The target is a transglutaminase-like domain-containing protein from Actinomycetes.

Target sequence: MNDFLASDEVIDATHPDVTATAARLRRDHPGTTDFARAAFEFARDEVKHSMDVGDPRPTVAASEVLGHGAGLCHGKAHLLTALLRAEGVPAGICYQRLADGKGGFFLHGLTAVQLDGTWYRQDPRGDKPGVTTEFSMTEERLAYQPDAAQGEADLPGVFATADPGLVAALRSTDDVIELVATGGLPGDLS

Starting minibinder sequence: VRIERYGGIELAVEYDADGRVVDVELLAQDPDSPYTFVPVVVPPSRNPNARRSDDPDRIALLV

A model of the two together, with the target as the first chain:
Amino acid sequence: MNDFLASDEVIDATHPDVTATAARLRRDHPGTTDFARAAFEFARDEVKHSMDVGDPRPTVAASEVLGHGAGLCHGKAHLLTALLRAEGVPAGICYQRLADGKGGFFLHGLTAVQLDGTWYRQDPRGDKPGVTTEFSMTEERLAYQPDAAQGEADLPGVFATADPGLVAALRSTDDVIELVATGGLPGDLS
Amino acid sequence: VRIERYGGIELAVEYDADGRVVDVELLAQDPDSPYTFVPVVVPPSRNPNARRSDDPDRIALLV
């Protein structure tokens, strides 16, 4: 359980900007479930998806995502996970392997939060025509449901750290939109 | 039950008839593996897919 409360270079839950934001959300929503919902809605709504707004910055760490206000699904999940951990709520990263339509795959990243001993997946991707995501402790409201006939899958487990191959790919570029367009993000876990 | 491998870990994964993960067991993990994980049973989802997998906009939507 320590590992799902930990701070690292990507899920930098102890960064001052992350702790200040999480503390504000917790002050405004003192109940643990209400806080988790508020953190989810913050990551979903206050951070733009890089592809939606054309922001090329390859944000990775939770503090970078928070500071720039933009990220891919991965960055938004890193931020949500860090905000939860900053207020003592265990959280980690989940992945889905999704078909890219070109014979390969790409990873979709999201967060799982532990509330009252149970893990719940939450997808802070955000709302766009054709996609909605919601906080839920009953029926999941993720951006996408994998299609096994296409080789897609929920990858098993909640991970305490972001996939190192994914992080390395994001760190390799100055332009995340170009990286996506050229197929530079991994389609499987390292 | 399938055996699945990620950098330095080996899992036994059980799927139901619909392809959902219903059980996961850690079989082995290299000491240098960067992963710490908890097995998760995937709950049913009521939020249907917004786009087909071959739609070029879905990569932009889901990455």

All structures and binding outcomes here are computed predictions, and none comes from an experiment.

Round 1 makes the substitution A50P in a binder loop, where the alanine has no steady contact with the target. Computed binding goes down, and the starting design remains the reference. The model cannot place the variant reliably, so there are no new contacts to examine. Proline restricts backbone angles, and it may distort a loop that other binder residues use to reach the target.

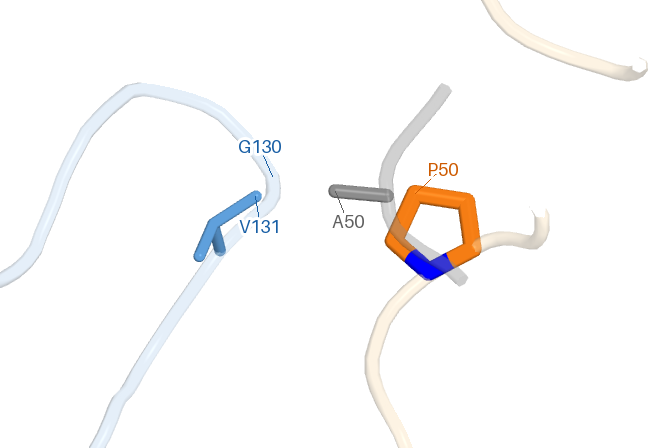
A50P near target residues G130 and V131, with the old side chain in gray, the new one in orange and the target's residues in blue. The close-ups each come from a single predicted structure, whose polar contacts are dashed; the text counts only contacts that most of the models share.

Round 2 tries L11P. The leucine sits on the binder's second strand and rests against the target's P156. The predicted effect is strongly negative, and the bound arrangement becomes uncertain. Proline lacks the backbone NH that strands use to pair, so the likely cost is a disturbed sheet as well as the loss of leucine's nonpolar contact.

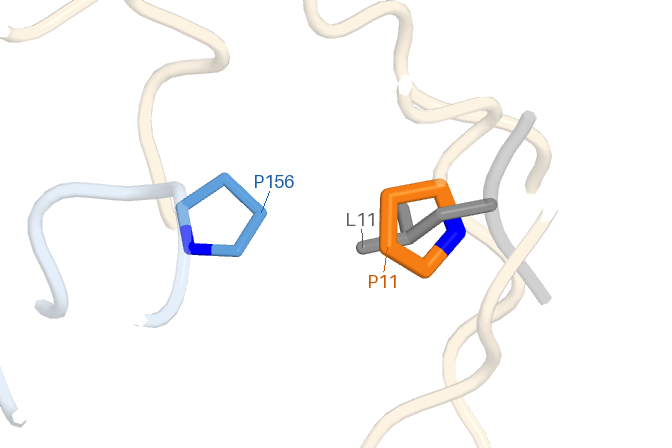
L11P beside the target's P156.

In round 3 the substitution is L61K, in the binder's helix. The leucine lies against the target's K128 and V131, while its backbone hydrogen-bonds to R125. Computed binding falls, with no dependable placement for the variant. Lysine would bring a positive charge close to the target's K128 and R125, and it is probably a poorer partner for V131 than a branched hydrocarbon is.

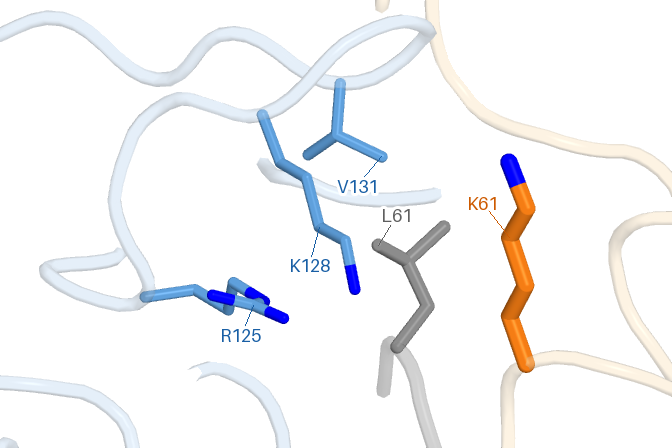
L61K, overlaid on the reference pose, with target residues R125, K128 and V131.

Round 4 brings P43Y to a binder loop, replacing a proline that touches the target's E140. Here the predicted effect is negative. The model leaves the complex unresolved, so any explanation is tentative: the loop may need proline's stiffness, or it may have no room for a tyrosine ring.

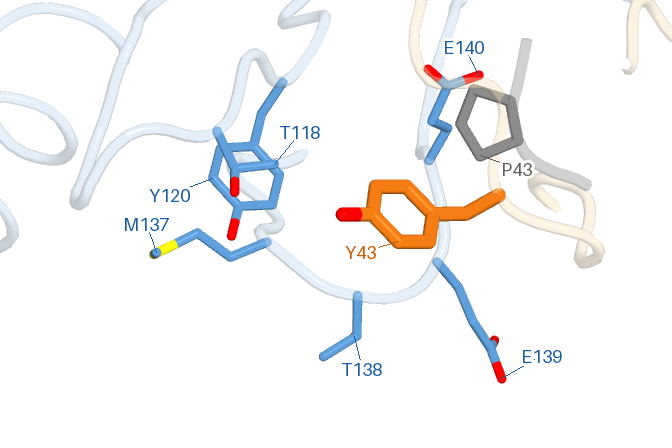
P43Y with nearby target residues, including Y120, E139 and E140.

Round 5 reverses a charge in the binder's helix with R58D. The arginine forms a salt bridge with the target's E152, hydrogen-bonds to the backbone of A99, and both leans on and hydrogen-bonds to Y144. Computed binding is essentially unchanged, and the reference stays as it is. The aspartate only grazes the target's K128, and the binder's A60 loses its contact with M51 on the target. The contacts do not explain why giving up so much costs so little, a reminder that a well-connected residue can still be dispensable in a prediction.

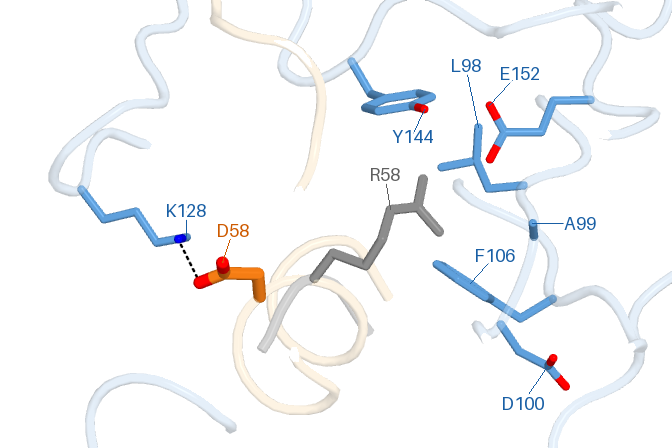
R58D among target residues that include A99, K128, Y144 and E152.

Round 6 tests N49D, at a binder loop position where asparagine just brushes the target's Y144. The predicted effect is neutral, so the substitution is not kept. Aspartate makes only faint contact with the target's G130 and T132. Elsewhere, the binder's A50 meets the target's Y144 and the binder's V63 meets the target's M51. Position 49 appears peripheral enough to accept either the amide or the acid.

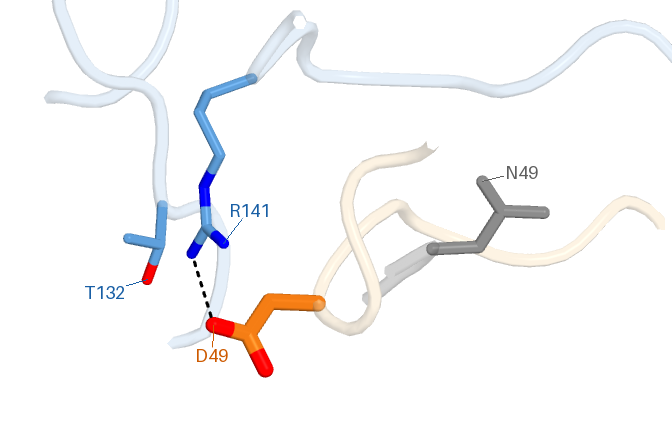
N49D near the target's T132 and R141, with the reference binder overlaid on the variant's pose.

Round 7 removes the side chain at the binder's C-terminus with V63G. The valine nestles against the target's L72, F106 and V180, and shares a backbone hydrogen bond with C73. Down goes computed binding, and the model no longer settles on a complex. Glycine could in principle make the same backbone bond, but it has nothing to offer this hydrophobic patch, and its flexibility may loosen the end of the chain.

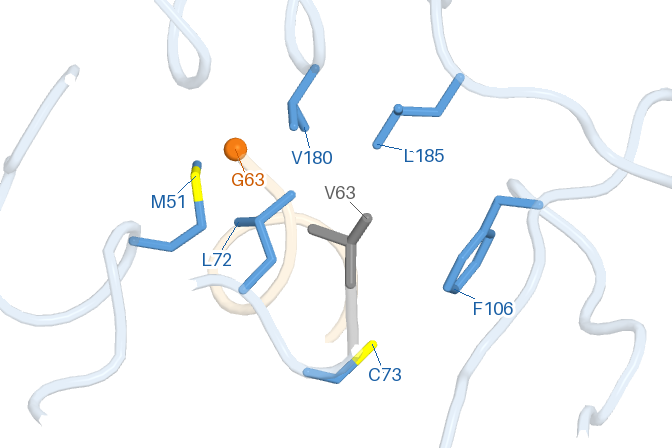
V63G, overlaid on the reference pose, with target residues including L72, C73, F106 and V180.

Round 8 lengthens a binder loop residue through N47Q. The asparagine hydrogen-bonds to the target backbone at T132 and L142 and lies alongside R141. The predicted effect is negative, and the variant's position on the target is unclear. Glutamine carries the same amide one carbon farther out, which suggests that these hydrogen bonds depend on exact reach.

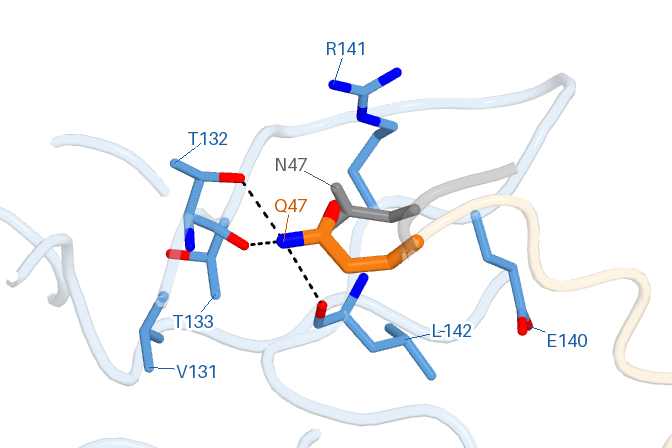
N47Q with target residues including T132, R141 and L142.

In round 9, S45T adds a methyl group to a binder loop serine that hydrogen-bonds to the backbone of the target's E140. Computed binding holds about level, and the reference keeps its serine. Threonine bonds to the backbone of the target's T138 instead and touches E139 and E140. The binder's Y6 picks up the target's L155, and the binder's V63 picks up M51 and L185. Meanwhile the binder's G7 loses its backbone bond with the target's S190, and the binder's R46 no longer rests against E139. Either small hydroxyl side chain seems able to find a partner here, with the other shifts roughly cancelling.

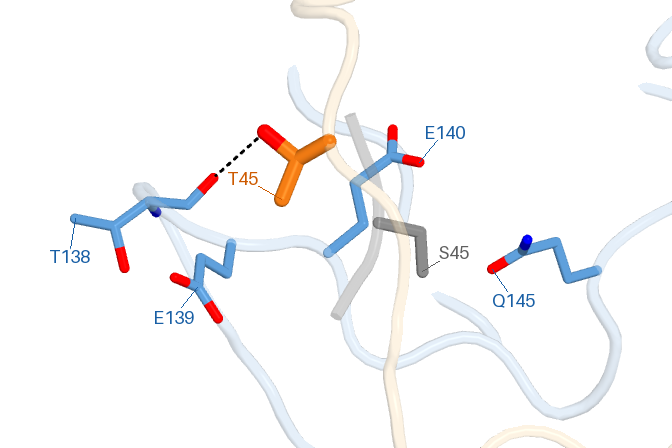
S45T beside the target's T138, E139, E140 and Q145.

Round 10 returns to the binder's asparagine that bridges the target backbone at T132 and L142, this time with N47Y. The substitution lowers computed binding and yields no trustworthy structure of the complex. Tyrosine and glutamine differ in chemistry, but both are longer than asparagine. Together they point to a site that suits a short amide.

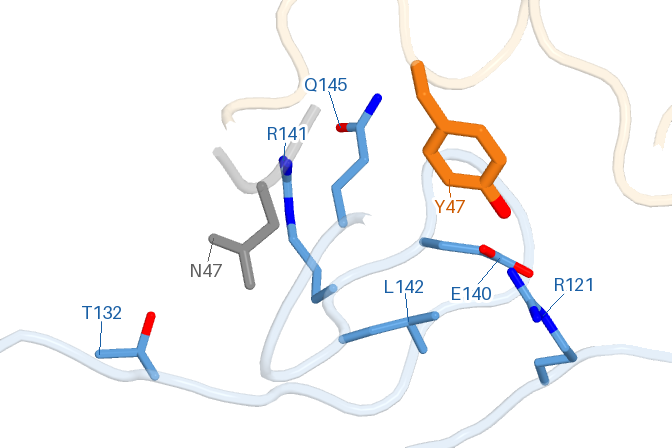
N47Y, overlaid on the reference pose, with target residues including T132, R141 and L142.

Round 11 introduces I59E in the binder's helix, where isoleucine sits against the target's D100 and F106. The predicted effect is negative, with the binder's placement left in doubt. Glutamate would take a nonpolar partner away from the F106 ring and put a negative charge beside D100, and either could account for the drop.

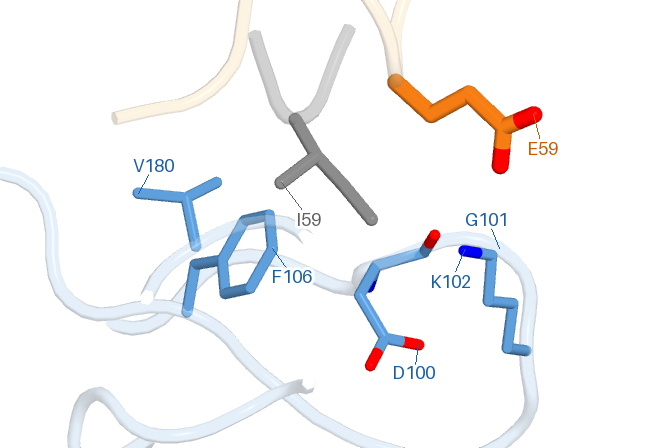
I59E near target residues including D100 and F106.

Round 12 makes V42F, in a binder loop where valine touches the target's R121. Computed binding goes up, and this variant becomes the reference. The phenylalanine keeps the R121 contact and extends to the target's C94, A112, W119 and Y120. The binder's S45 also gains contact with the target's L142, and the binder's V63 with M51. The ring probably fills a largely nonpolar recess on the target's strands that valine is too short to occupy.

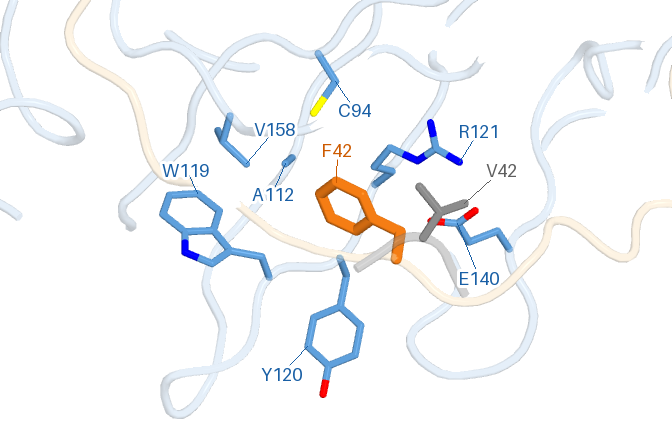
V42F among target residues including C94, A112, W119, Y120 and R121.

Round 13 adds Y15R to the design carrying F42. This tyrosine, on the binder's second strand, makes no lasting contact with the target. The predicted effect is strongly positive, and the new reference carries both substitutions. Arginine hydrogen-bonds to the backbone of the target's D154. The binder's V21 now touches the target's P156, the binder's V40 touches G157, and the binder's P44 forms a backbone bond with E140. In exchange, the binder's T36 loses its hydrogen bond to the target's D3, the binder's F42 leaves Y120, and the binder's P43 leaves E140. A long, positive side chain plausibly suits this acidic stretch of the target, although the size of the gain may owe as much to the wider resettling as to the arginine's own bond.

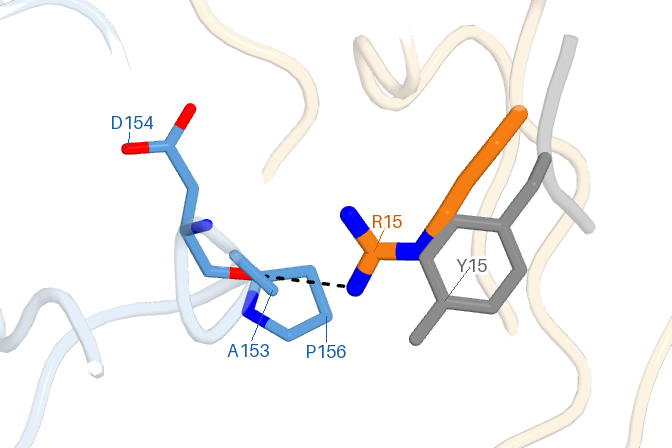
Y15R next to the target's A153, D154 and P156.

Round 14 applies S53T to a binder loop. In the current reference, this serine sits against the target's D147 and hydrogen-bonds to it. Computed binding drops sharply, and the substitution is discarded. Threonine loses D147 and merely skims the target's Q150 and E152. The binder's G7 and L61 gain backbone bonds to the target's S190 and K128, respectively. However, the binder's I9 loses the target's F159, and the V40 and P44 contacts that arrived with R15 disappear. The extra methyl may keep the hydroxyl from lining up with D147 and shift the binder as a result. The same swap is tolerated at position 45, so how conservative it is depends on the site.

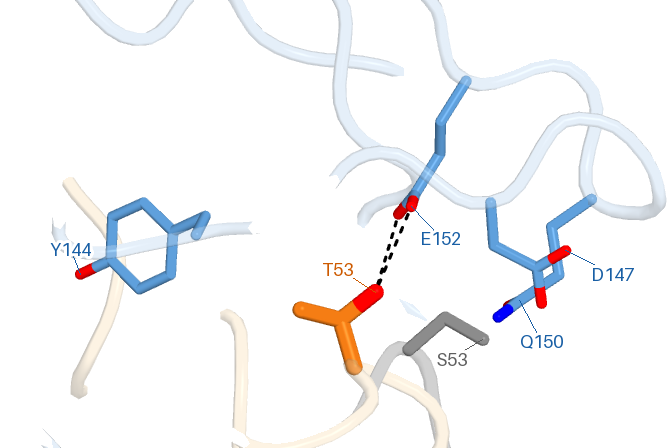
S53T with the target's Y144, D147, Q150 and E152.

Round 15 tries Y35D in a binder loop. The tyrosine lies against the target's F159 and P164 and hydrogen-bonds to D163 and the backbone of S190. The predicted effect is heavily negative, and no reliable complex emerges. Aspartate lacks both the ring surface and the reach of tyrosine, and its charge is likely unwelcome near D163.

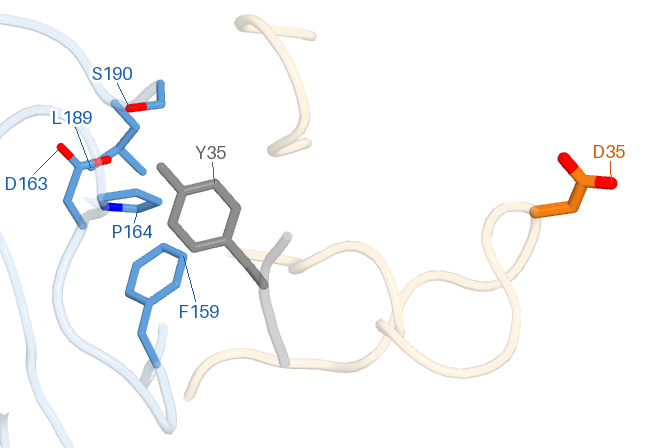
Y35D, overlaid on the reference pose, with target residues including F159, D163, P164 and S190.

The best design overall is the reference from round 13, which combines V42F and Y15R. Its predicted binding is far better than that of the starting design, and its interface is modelled with confidence.

Final sequence: VRIERYGGIELAVERDADGRVVDVELLAQDPDSPYTFVPVVFPPSRNPNARRSDDPDRIALLV

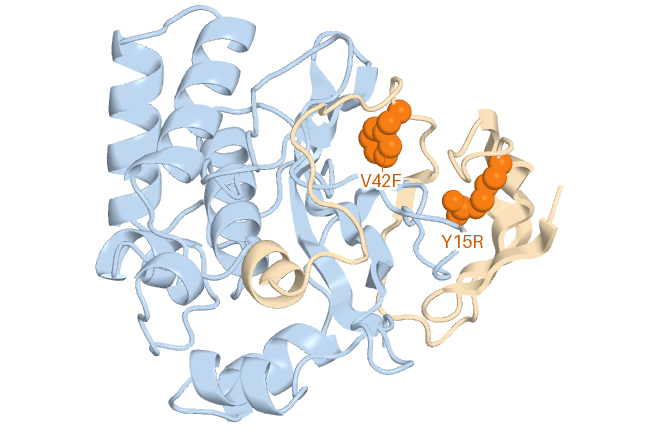
The whole final complex, with the target in pale blue, the binder in pale orange and the side chains that differ from the start as orange spheres.

The predictions favor a binder that follows the target's P156 to A160 segment, with backbone hydrogen bonds from the binder's T36, V38 and V40 and nonpolar side chains such as L11 against the target's P156. Around that segment, they favor tyrosine at binder position 35 for the target's F159, D163 and P164, phenylalanine at 42 for the recess by C94, A112 and W119, and arginine at 15 to reach the backbone of D154.

At the binder's C-terminal end, the preference is for hydrophobic side chains: I59 and V63 by the target's F106, and L61 by V131. The untested L62 also makes extensive contact there. In the loop leading up to this region, short polar residues fare best, with asparagine at 47 for the target backbone at T132 and L142, and serine at 53 for D147. Binder positions 45, 49 and 58 tolerate the substitutions tried, with no predicted gain.

The changes to avoid, on these predictions, are proline at binder positions 11 or 50, tyrosine in place of P43, and larger side chains at 47 or 53. Stripping the side chain from V63 is also disfavored, as is putting a charge at 35, 59 or 61 next to a like charge on the target.